# Fitting a nanobody to a DUF3861 domain-containing protein

This site on a DUF3861 domain-containing protein from Alphaproteobacteria posed a problem of mixed chemistry. Nonpolar patches on its helices lay among lysines, arginines and a few acids, next to a charged C-terminal tail. A binder had to cover those patches without leaving the nearby charges deprived of both water and a partner.

Target sequence: MPYVYRITLKQVSDRRSQPVDGDVCEFQAANHDDILEIVTRTKHHAILPEQDVAAFCVGLKLLAEVVMRHREKPPFAEFWPHLGEFVRGIKATASPERASK

Starting nanobody: QVQLQESGGGLVQAGGSLRLSCAASGRTLGILEIGWFRQAPGTEREFVAAIDVNGGRTYYADSVKGRFTISIDKAKNTVYLQMNSLKPEDTAVYYCAAVTLFDLGKYYDYWGQGTQVTVSS

In silico complex, binder last:
Amino acid sequence: MPYVYRITLKQVSDRRSQPVDGDVCEFQAANHDDILEIVTRTKHHAILPEQDVAAFCVGLKLLAEVVMRHREKPPFAEFWPHLGEFVRGIKATASPERASK
Amino acid sequence: QVQLQESGGGLVQAGGSLRLSCAASGRTLGILEIGWFRQAPGTEREFVAAIDVNGGRTYYADSVKGRFTISIDKAKNTVYLQMNSLKPEDTAVYYCAAVTLFDLGKYYDYWGQGTQVTVSS
């Protein structure tokens, strides 16, 4: 069974860095991965500054699930191999386990 | 999320052939690559061969080039390792492993249980 996440995006300041009680975009997204666990583990790999890890992991997992679901039609079909190569690059930086390739 | 099952191992004479299979199940659409590794007693696990699932590009360790061929049957979600001209030094437990988009912190994030290959002289 996939995990189901409620994603909430709320603006908390404007472009001048002034606080606002901003609008909210909210939706549900299914993902076959435990994204919260991935965020926790990725903080240990030092591939990004810690402050960027959650946004990166959540953004990538949500994007990848959508792209994978639509991978047979343009423009997603053309992007799908590149997404894979990008993920390999991240994985190789975090855990370079293959010594010869 | 992904399960890998090796089969096809056994005892074979030097110069003989075996075909290993790695059957993948679960979330197979997220698999980017399947690789084979081997480990003999008292040694470190070593890379043998790998195949990119989407592009079909193959990679081989120098020690097996020309003797081993990796291939994929996407309809069966199964990767094969054809091992020809086997030598006693090919004796090892062979493991298949998957590179997926699911775990960013590990290159090979899923591993099979292993299958024994024994090459007698």
């Amino acid at each position: 069974m996939p995990y189901v996440y409620r994603i909430t995006l709320k603006q908390v300041s404007d472009r001048r860095s002034q606080p606002v009680d901003g609008d909210v975009c909210e939706f549900q997204a299914a993902n076959h991965d435990d994204i919260l666990e991935i965020v926790t583990r990725t903080k240990h790999h030092a591939i990004l500054p810690e402050q960027d890890v959650a946004a990166f992991c959540v953004g990538l997992k949500l994007l990848a699930e959508v792209v994978m679901r639509h991978r047979e039609k343009p423009p997603f079909a053309e992007f799908w191999p590149h997404l894979g190569e990008f993920v390999r690059g991240i994985k190789a930086t975090a855990s370079p386990e293959r010594a010869s390739k | 999320q992904v399960q890998l099952q090796e089969s096809g191992g056994g005892l074979v004479q030097a110069g003989g052939s075996l075909r290993l299979s790695c059957a993948a199940s679960g979330r197979t659409l997220g698999i980017l690559e399947i690789g084979w590794f081997r480990q003999a007693p008292g040694t470190e696990r070593e890379f043998v061969a790998a195949i990119d699932v989407n592009g079909g590009r193959t990679y081989y360790a120098d020690s097996v080039k020309g003797r081993f061929t990796i291939s994929i049957d996407k309809a069966k979600n199964t990767v094969y390792l054809q091992m020809n001209s086997l030598k006693p030094e090919d004796t090892a437990v062979y493991y298949c492993a998957a590179v997926t988009l699911f775990d960013l912190g590990k290159y090979y994030d899923y591993w099979g249980q292993g299958t024994q290959v024994t090459v007698s002289s």

All structures were predicted, and all outcomes were computed from their interfaces rather than measured. Numbering is sequential along each chain and follows no antibody scheme. Swaps always refer to the binder, and each trial was built on the running best and compared with it.

## Trial 1: N54F/G105V/Y107R

N54F/G105V/Y107R was computed to be favorable and became the running best. In CDR2, N54 had lacked a steady partner, whereas phenylalanine lay against target W80 and P81. In CDR3, valine replaced a glancing glycine, packed against target R41, T42, H45 and A94, and made a backbone hydrogen bond to S95.

R107 gave up tyrosine's packing on target R88 and K91 but reached along the tail, hydrogen-bonding to the backbone of S95 and P96 despite the like charge of R98. Broader coverage probably helped, though no single swap could be credited.

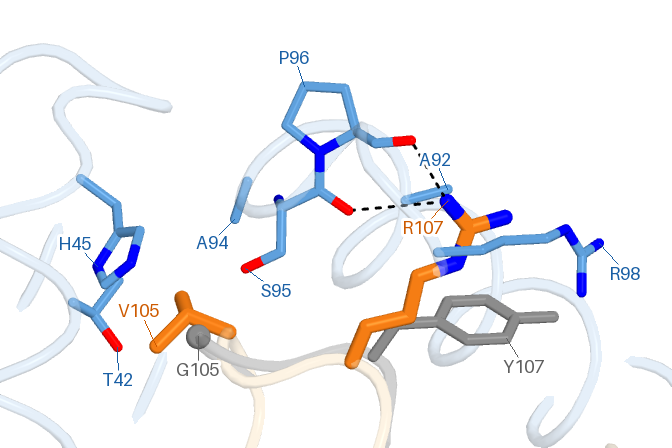
Y107R and G105V near target T42, H45, S95, P96 and R98, with old side chains gray, new ones orange and target residues blue. Each close-up shows one of several predicted models, with close polar atoms joined by dashes; the text counts only contacts that most of the models share.

## Trial 2: R27L/L29F/L32F

The CDR1 swaps R27L/L29F/L32F were computed to be unfavorable and were dropped. Leucine at 27 lost arginine's packing against target H32 and its salt bridge to D33. F29 met target R71 as leucine had, while F32 added target W80 to its contacts. The extra aromatic surface apparently did not repay the lost charge pair.

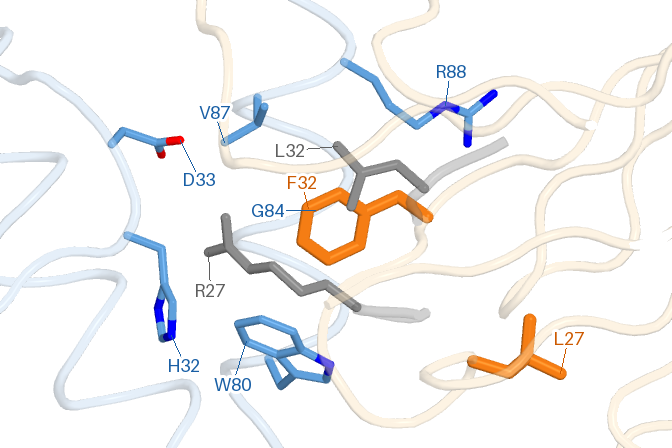
L32F and R27L with target H32, D33, W80, G84, V87 and R88.

## Trial 3: V105E

V105E was computed to be strongly unfavorable, so valine stayed. It had nestled among target R41, T42, H45 and A94, but the glutamate variant could not be placed reliably on the target. Although target R41 might seem to invite an acid, this spot probably needed nonpolar packing and made it costly to strip water from a carboxylate.

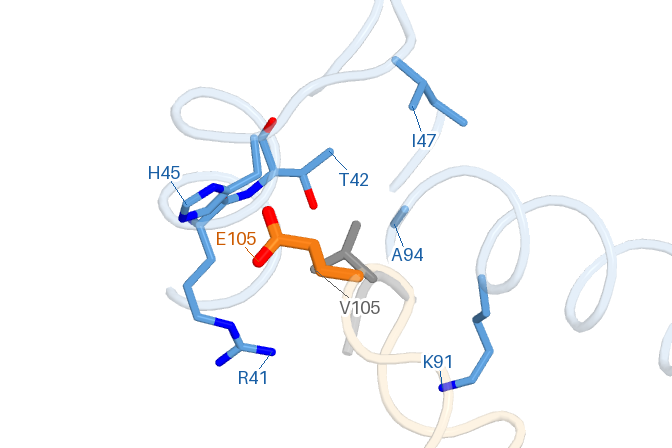
V105E with target R41, T42, H45 and A94.

## Trial 4: F102S

F102S, in CDR3, was computed to be favorable and was carried forward. Phenylalanine had rested against target D33 and made a backbone hydrogen bond to K61. Serine hydrogen-bonded to D33 instead, and a hydroxyl plausibly suited that acid better than a ring did. Elsewhere, binder R27 regained a salt bridge to target E65, and binder W111 met target S100.

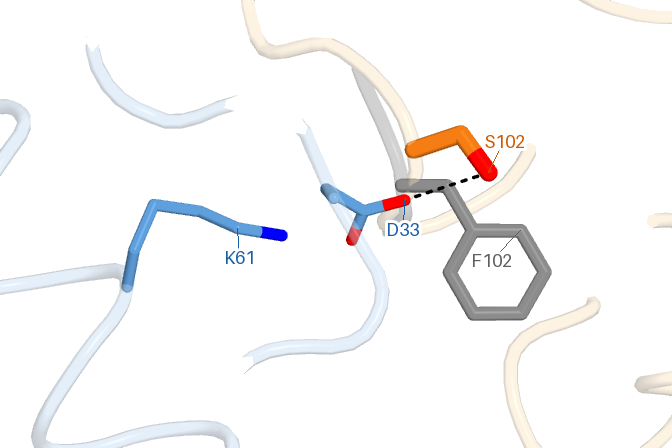
F102S with target D33 and K61.

## Trial 5: R27Y/L32G/D103A

R27Y/L32G/D103A was computed to be highly unfavorable and was discarded. R27 had formed salt bridges with target D33 and E65, L32 had covered target G84, V87 and R88, and D103 in CDR3 had paired with target R41. No dependable complex emerged. Removing charge pairs and packing together was a likely cause, but their shares could not be separated.

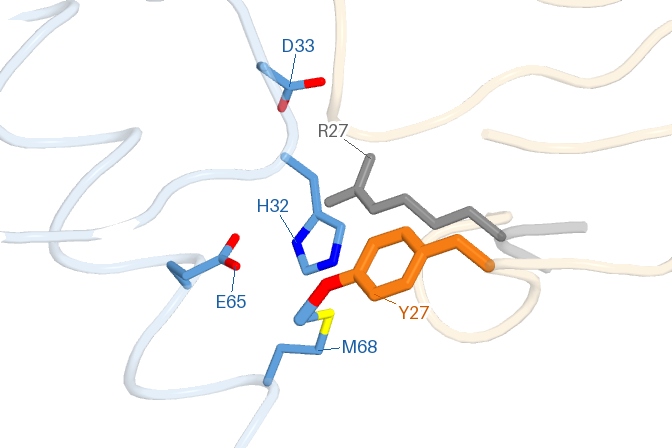
R27Y with target H32, D33, E65 and M68.

## Trial 6: L29F/F54R/Y108D

For L29F/F54R/Y108D, the computed effect was strongly unfavorable, and the running best stood. L29 had touched target R71, F54 had covered target W80 and P81, and Y108 in CDR3 had hydrogen-bonded to target R98. The variant's placement was too uncertain to read new contacts. Exchanging aromatic rings for charges may have hurt, particularly over the nonpolar patch facing position 54.

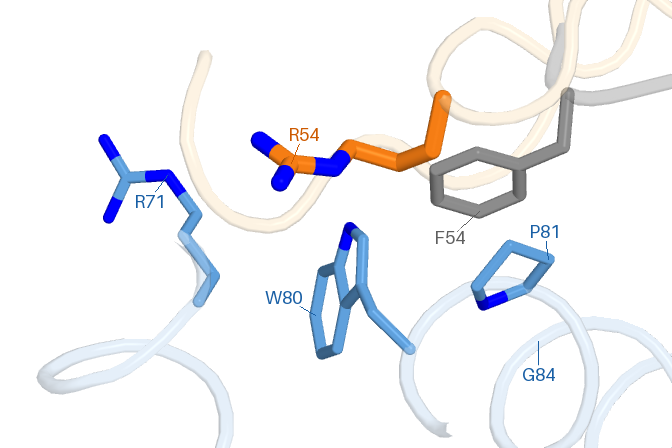
F54R with target R71, W80, P81 and G84.

## Trial 7: R107D

R107D was computed to be unfavorable, and arginine was retained. Aspartate turned the like-charge approach to target R98 into a salt bridge, but lost the packing on target A92 and the hydrogen bond to the P96 backbone. Binder framework residues F37 and F47 also lost contact with the tail. Reach and fit appeared to matter more here than charge matching.

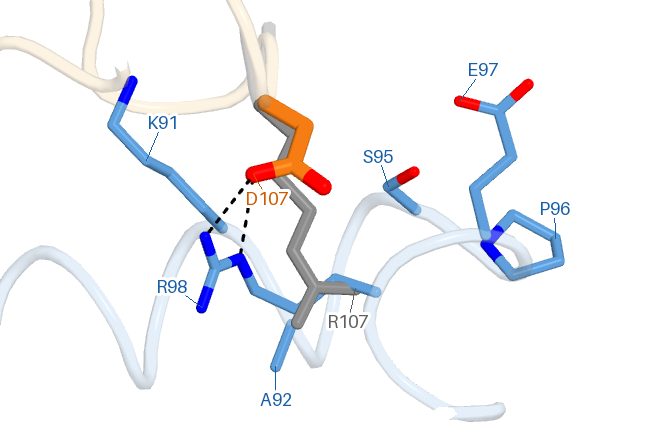
R107D with target A92, S95, P96 and R98.

## Trial 8: L104I

L104I was computed to be about neutral, so leucine remained. Both isomers packed from CDR3 against target I38, C57 and L60, and isoleucine also reached K61. This largely hydrophobic patch seemed to accept either branching pattern in a side chain of the same size.

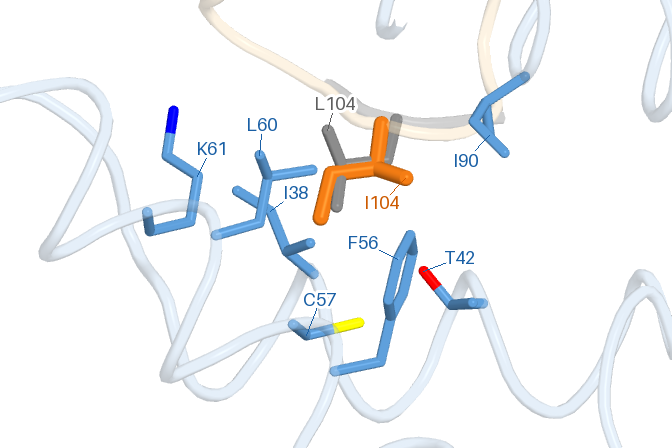
L104I with target I38, C57, L60 and K61.

## Trial 9: L104V/R107Q/Y108G

Together, L104V/R107Q/Y108G were computed to be very unfavorable and were not kept. L104 had packed among target I38, C57 and L60, while R107 and Y108 had held the target's tail around R98. The variant gave no trustworthy binding geometry. Shortening all three side chains may have loosened CDR3 from the helices and the tail at once.

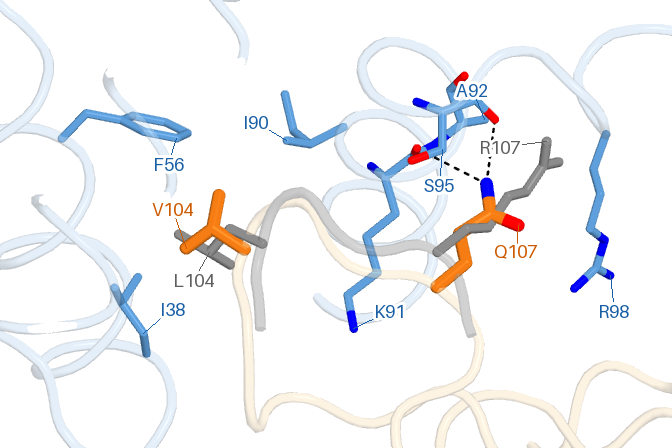
L104V and R107Q with target I38, F56, I90, A92 and R98.

## Trial 10: F54Y

F54Y made essentially no computed difference, and phenylalanine stayed. Tyrosine covered target W80 and P81 just as phenylalanine had, with no hydrogen bond seen for its hydroxyl. The ring was probably the useful part, since flat aromatic faces pack well against tryptophan and proline.

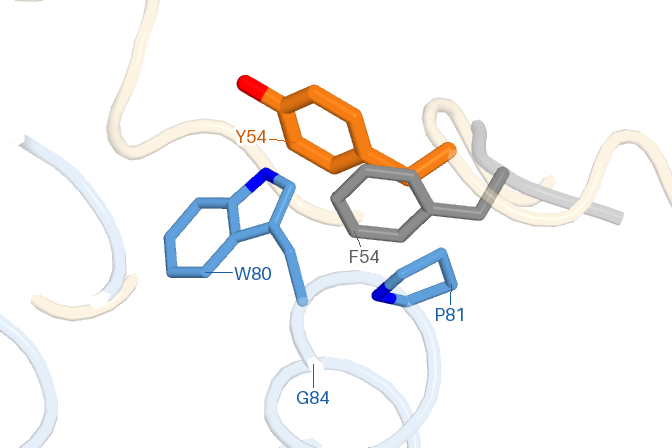
F54Y with target W80, P81 and G84.

## Trial 11: G30S/K106T

G30S/K106T was computed to be favorable, and both swaps joined the running best. Position 30 in CDR1 had no steady target contact before or after, and position 106 in CDR3 kept its backbone hydrogen bond to target K91. Binder R107 picked up packing on target S95, but the contacts did not clearly explain the gain. Removing a positive charge near a basic surface was one possible reason.

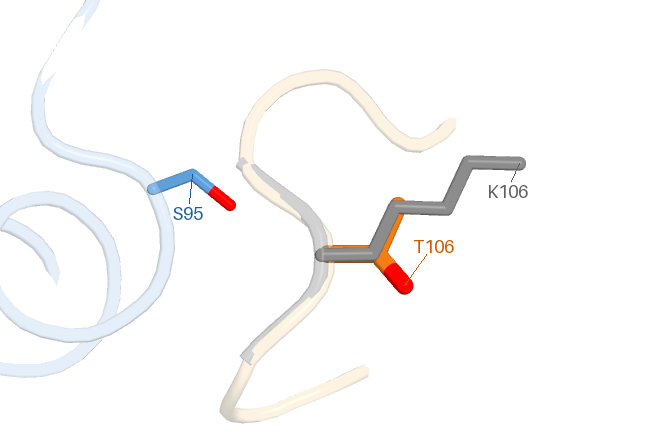
K106T with target S95.

## Trial 12: F54N/S102Q

The pair F54N/S102Q was computed to be unfavorable and was set aside. Restoring asparagine at 54 kept contact with target P81 but lost W80. At 102, serine by now only grazed target D33, I38 and K61, and glutamine did the same. The missing ring was thus the likelier cause, although it was not tested alone and binder E44 also lost its salt bridge to target K101.

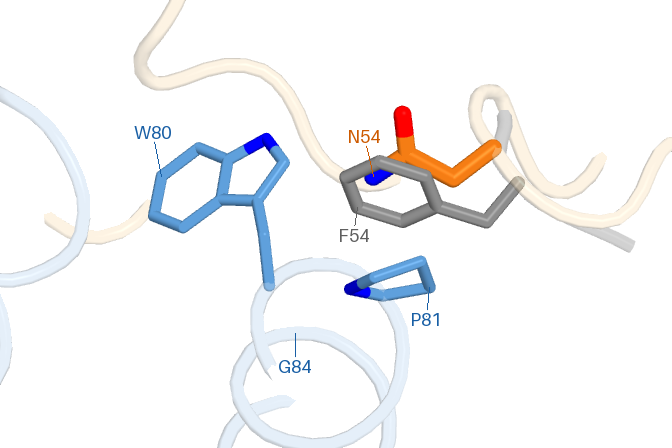
F54N with target W80, P81 and G84.

## Trial 13: L32K/A50L/D109P

L32K/A50L/D109P was computed to be unfavorable by a wide margin and was rejected. L32 had lain against target G84, V87 and R88, A50 in CDR2 had skimmed target R98, and D109 in CDR3 had paired with target K91. With no reliable complex to inspect, plausible causes included a lysine beside target R88, crowding at 50, and a proline that removed a charge while restricting the loop.

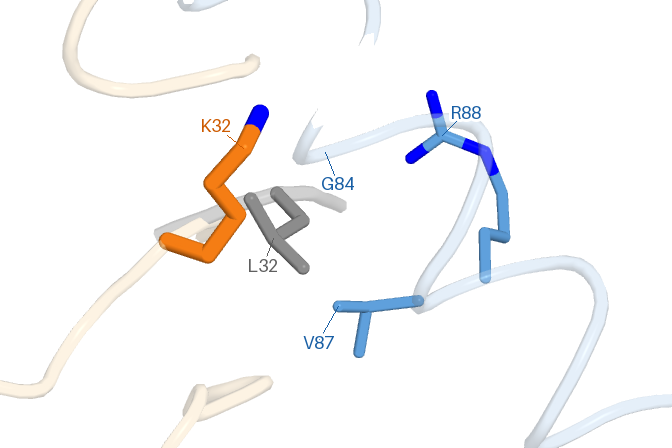
L32K with target G84, V87 and R88.

## Trial 14: R27K/L29P/L101N

R27K/L29P/L101N was computed to be strongly unfavorable, leaving the running best unchanged. Lysine preserved arginine's contacts with target H32 and D33, while proline lost leucine's contact with target R71. In CDR3, N101 kept the backbone hydrogen bond to target K61 but no longer packed against W80 and V87. That loss of nonpolar cover was a likely contributor, though proline may also have disturbed CDR1.

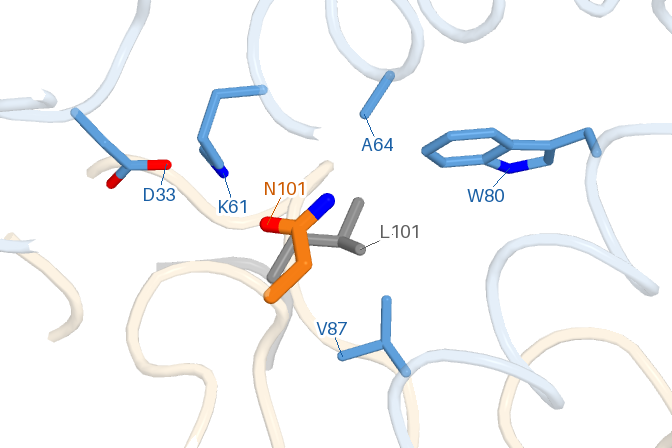
L101N with target K61, W80 and V87.

## Trial 15: L101A/S102F/D103G

The adjacent swaps L101A/S102F/D103G were computed to be unfavorable and went no further. Alanine fell short of target W80 and V87, and glycine lost the salt bridge to target R41. The loop found other contacts: F102 met target H32 and made a backbone hydrogen bond to K91, while the G103 backbone bonded to target D33 and K61. These apparently could not replace the missing side chains.

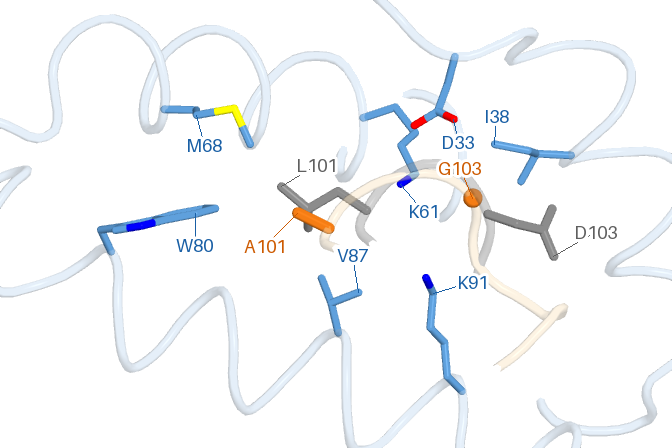
L101A and D103G with target D33, K61, W80, V87 and K91.

## Trial 16: R107E

With R107E, the computed result was unfavorable, so arginine stayed. Glutamate packed against target K91 and A92, and the hydrogen bonds moved from the backbone of target S95 and P96 to that of E97 and R98. Binder Y108 lost its packing on target R98, and binder E44 its salt bridge to target K101. As with aspartate, relieving the like charge seemed to unsettle other contacts along the tail.

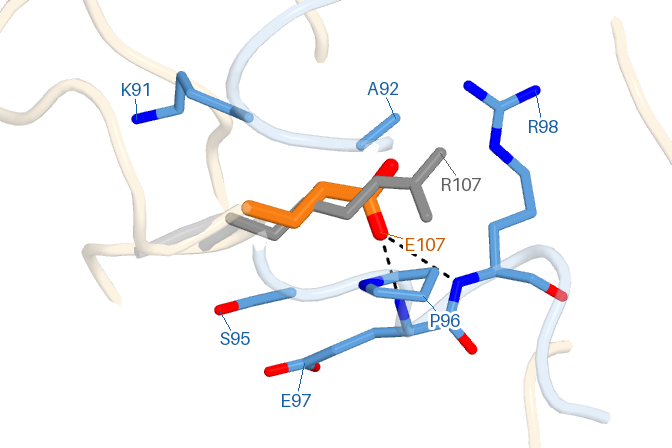
R107E with target K91, A92, S95, P96, E97 and R98.

## Trial 17: E33P/D103T

E33P/D103T was computed to be highly unfavorable and was not adopted. E33 in CDR1 had formed salt bridges with target R88 and R98, and D103 with target R41. The variant could not be positioned with confidence. These acids probably anchored the loops to the target's arginines, although backbone strain from proline could also have contributed.

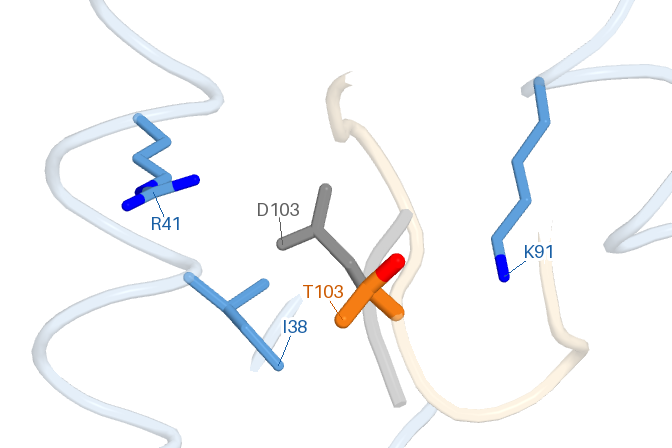
D103T with target I38, R41 and K91.

## Trial 18: L32S/L101N/T106Q

L32S/L101N/T106Q was computed to be very unfavorable, and the running best was kept. Serine at 32 touched target G84 but lost V87 and R88. N101 retained target V87 but lost W80. The backbone hydrogen bonds from 101 to target K61 and from 106 to target K91 survived, pointing to lost leucine packing as the likelier problem.

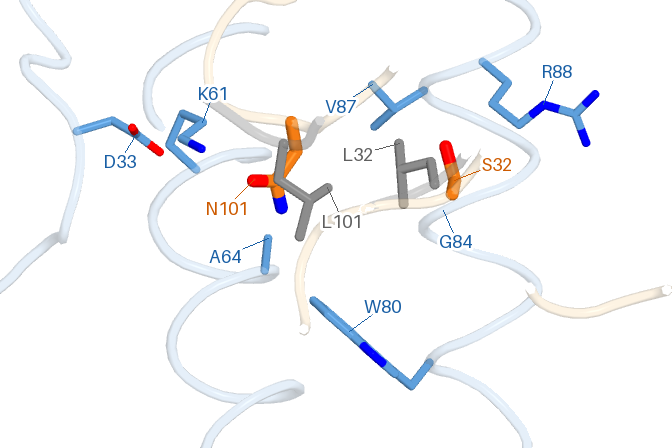
L101N and L32S with target K61, W80, G84, V87 and R88.

## The final design

The overall best came from trial 11 and carried G30S/N54F/F102S/G105V/K106T/Y107R. It was computed to be far more favorable than the start, with moderate confidence in its predicted interface.

Final sequence: QVQLQESGGGLVQAGGSLRLSCAASGRTLSILEIGWFRQAPGTEREFVAAIDVFGGRTYYADSVKGRFTISIDKAKNTVYLQMNSLKPEDTAVYYCAAVTLSDLVTRYDYWGQGTQVTVSS

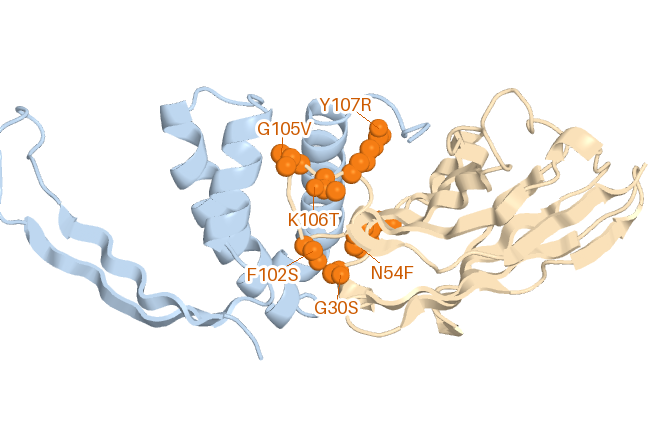
The final complex, with the target pale blue, the binder pale orange and side chains that differ from the start as orange spheres.

## What this target wants from a binder

The predictions favored nonpolar side chains on the helices: binder L32 and L101 around target V87, leucine or isoleucine at 104 against target I38, C57 and L60, valine at 105 beside target T42 and H45, and phenylalanine or tyrosine at 54 over target W80 and P81.

Around this core, the favored designs paired binder E33 with target R88 and R98, binder D103 with target R41, binder D109 with target K91, and binder R27 with target D33. CDR3 backbone groups engaged target K61 and K91, while binder R107 and Y108 held the tail. Serine was preferred to phenylalanine at binder position 102.

Single swaps argued against acids at binder positions 105 and 107, despite the target arginines nearby. Combined swaps argued, less specifically, against small or polar replacements for binder L32 and L101 and against removing the paired charges. Overall, the predictions favored keeping packing and existing salt bridges intact over adding a charge at their expense.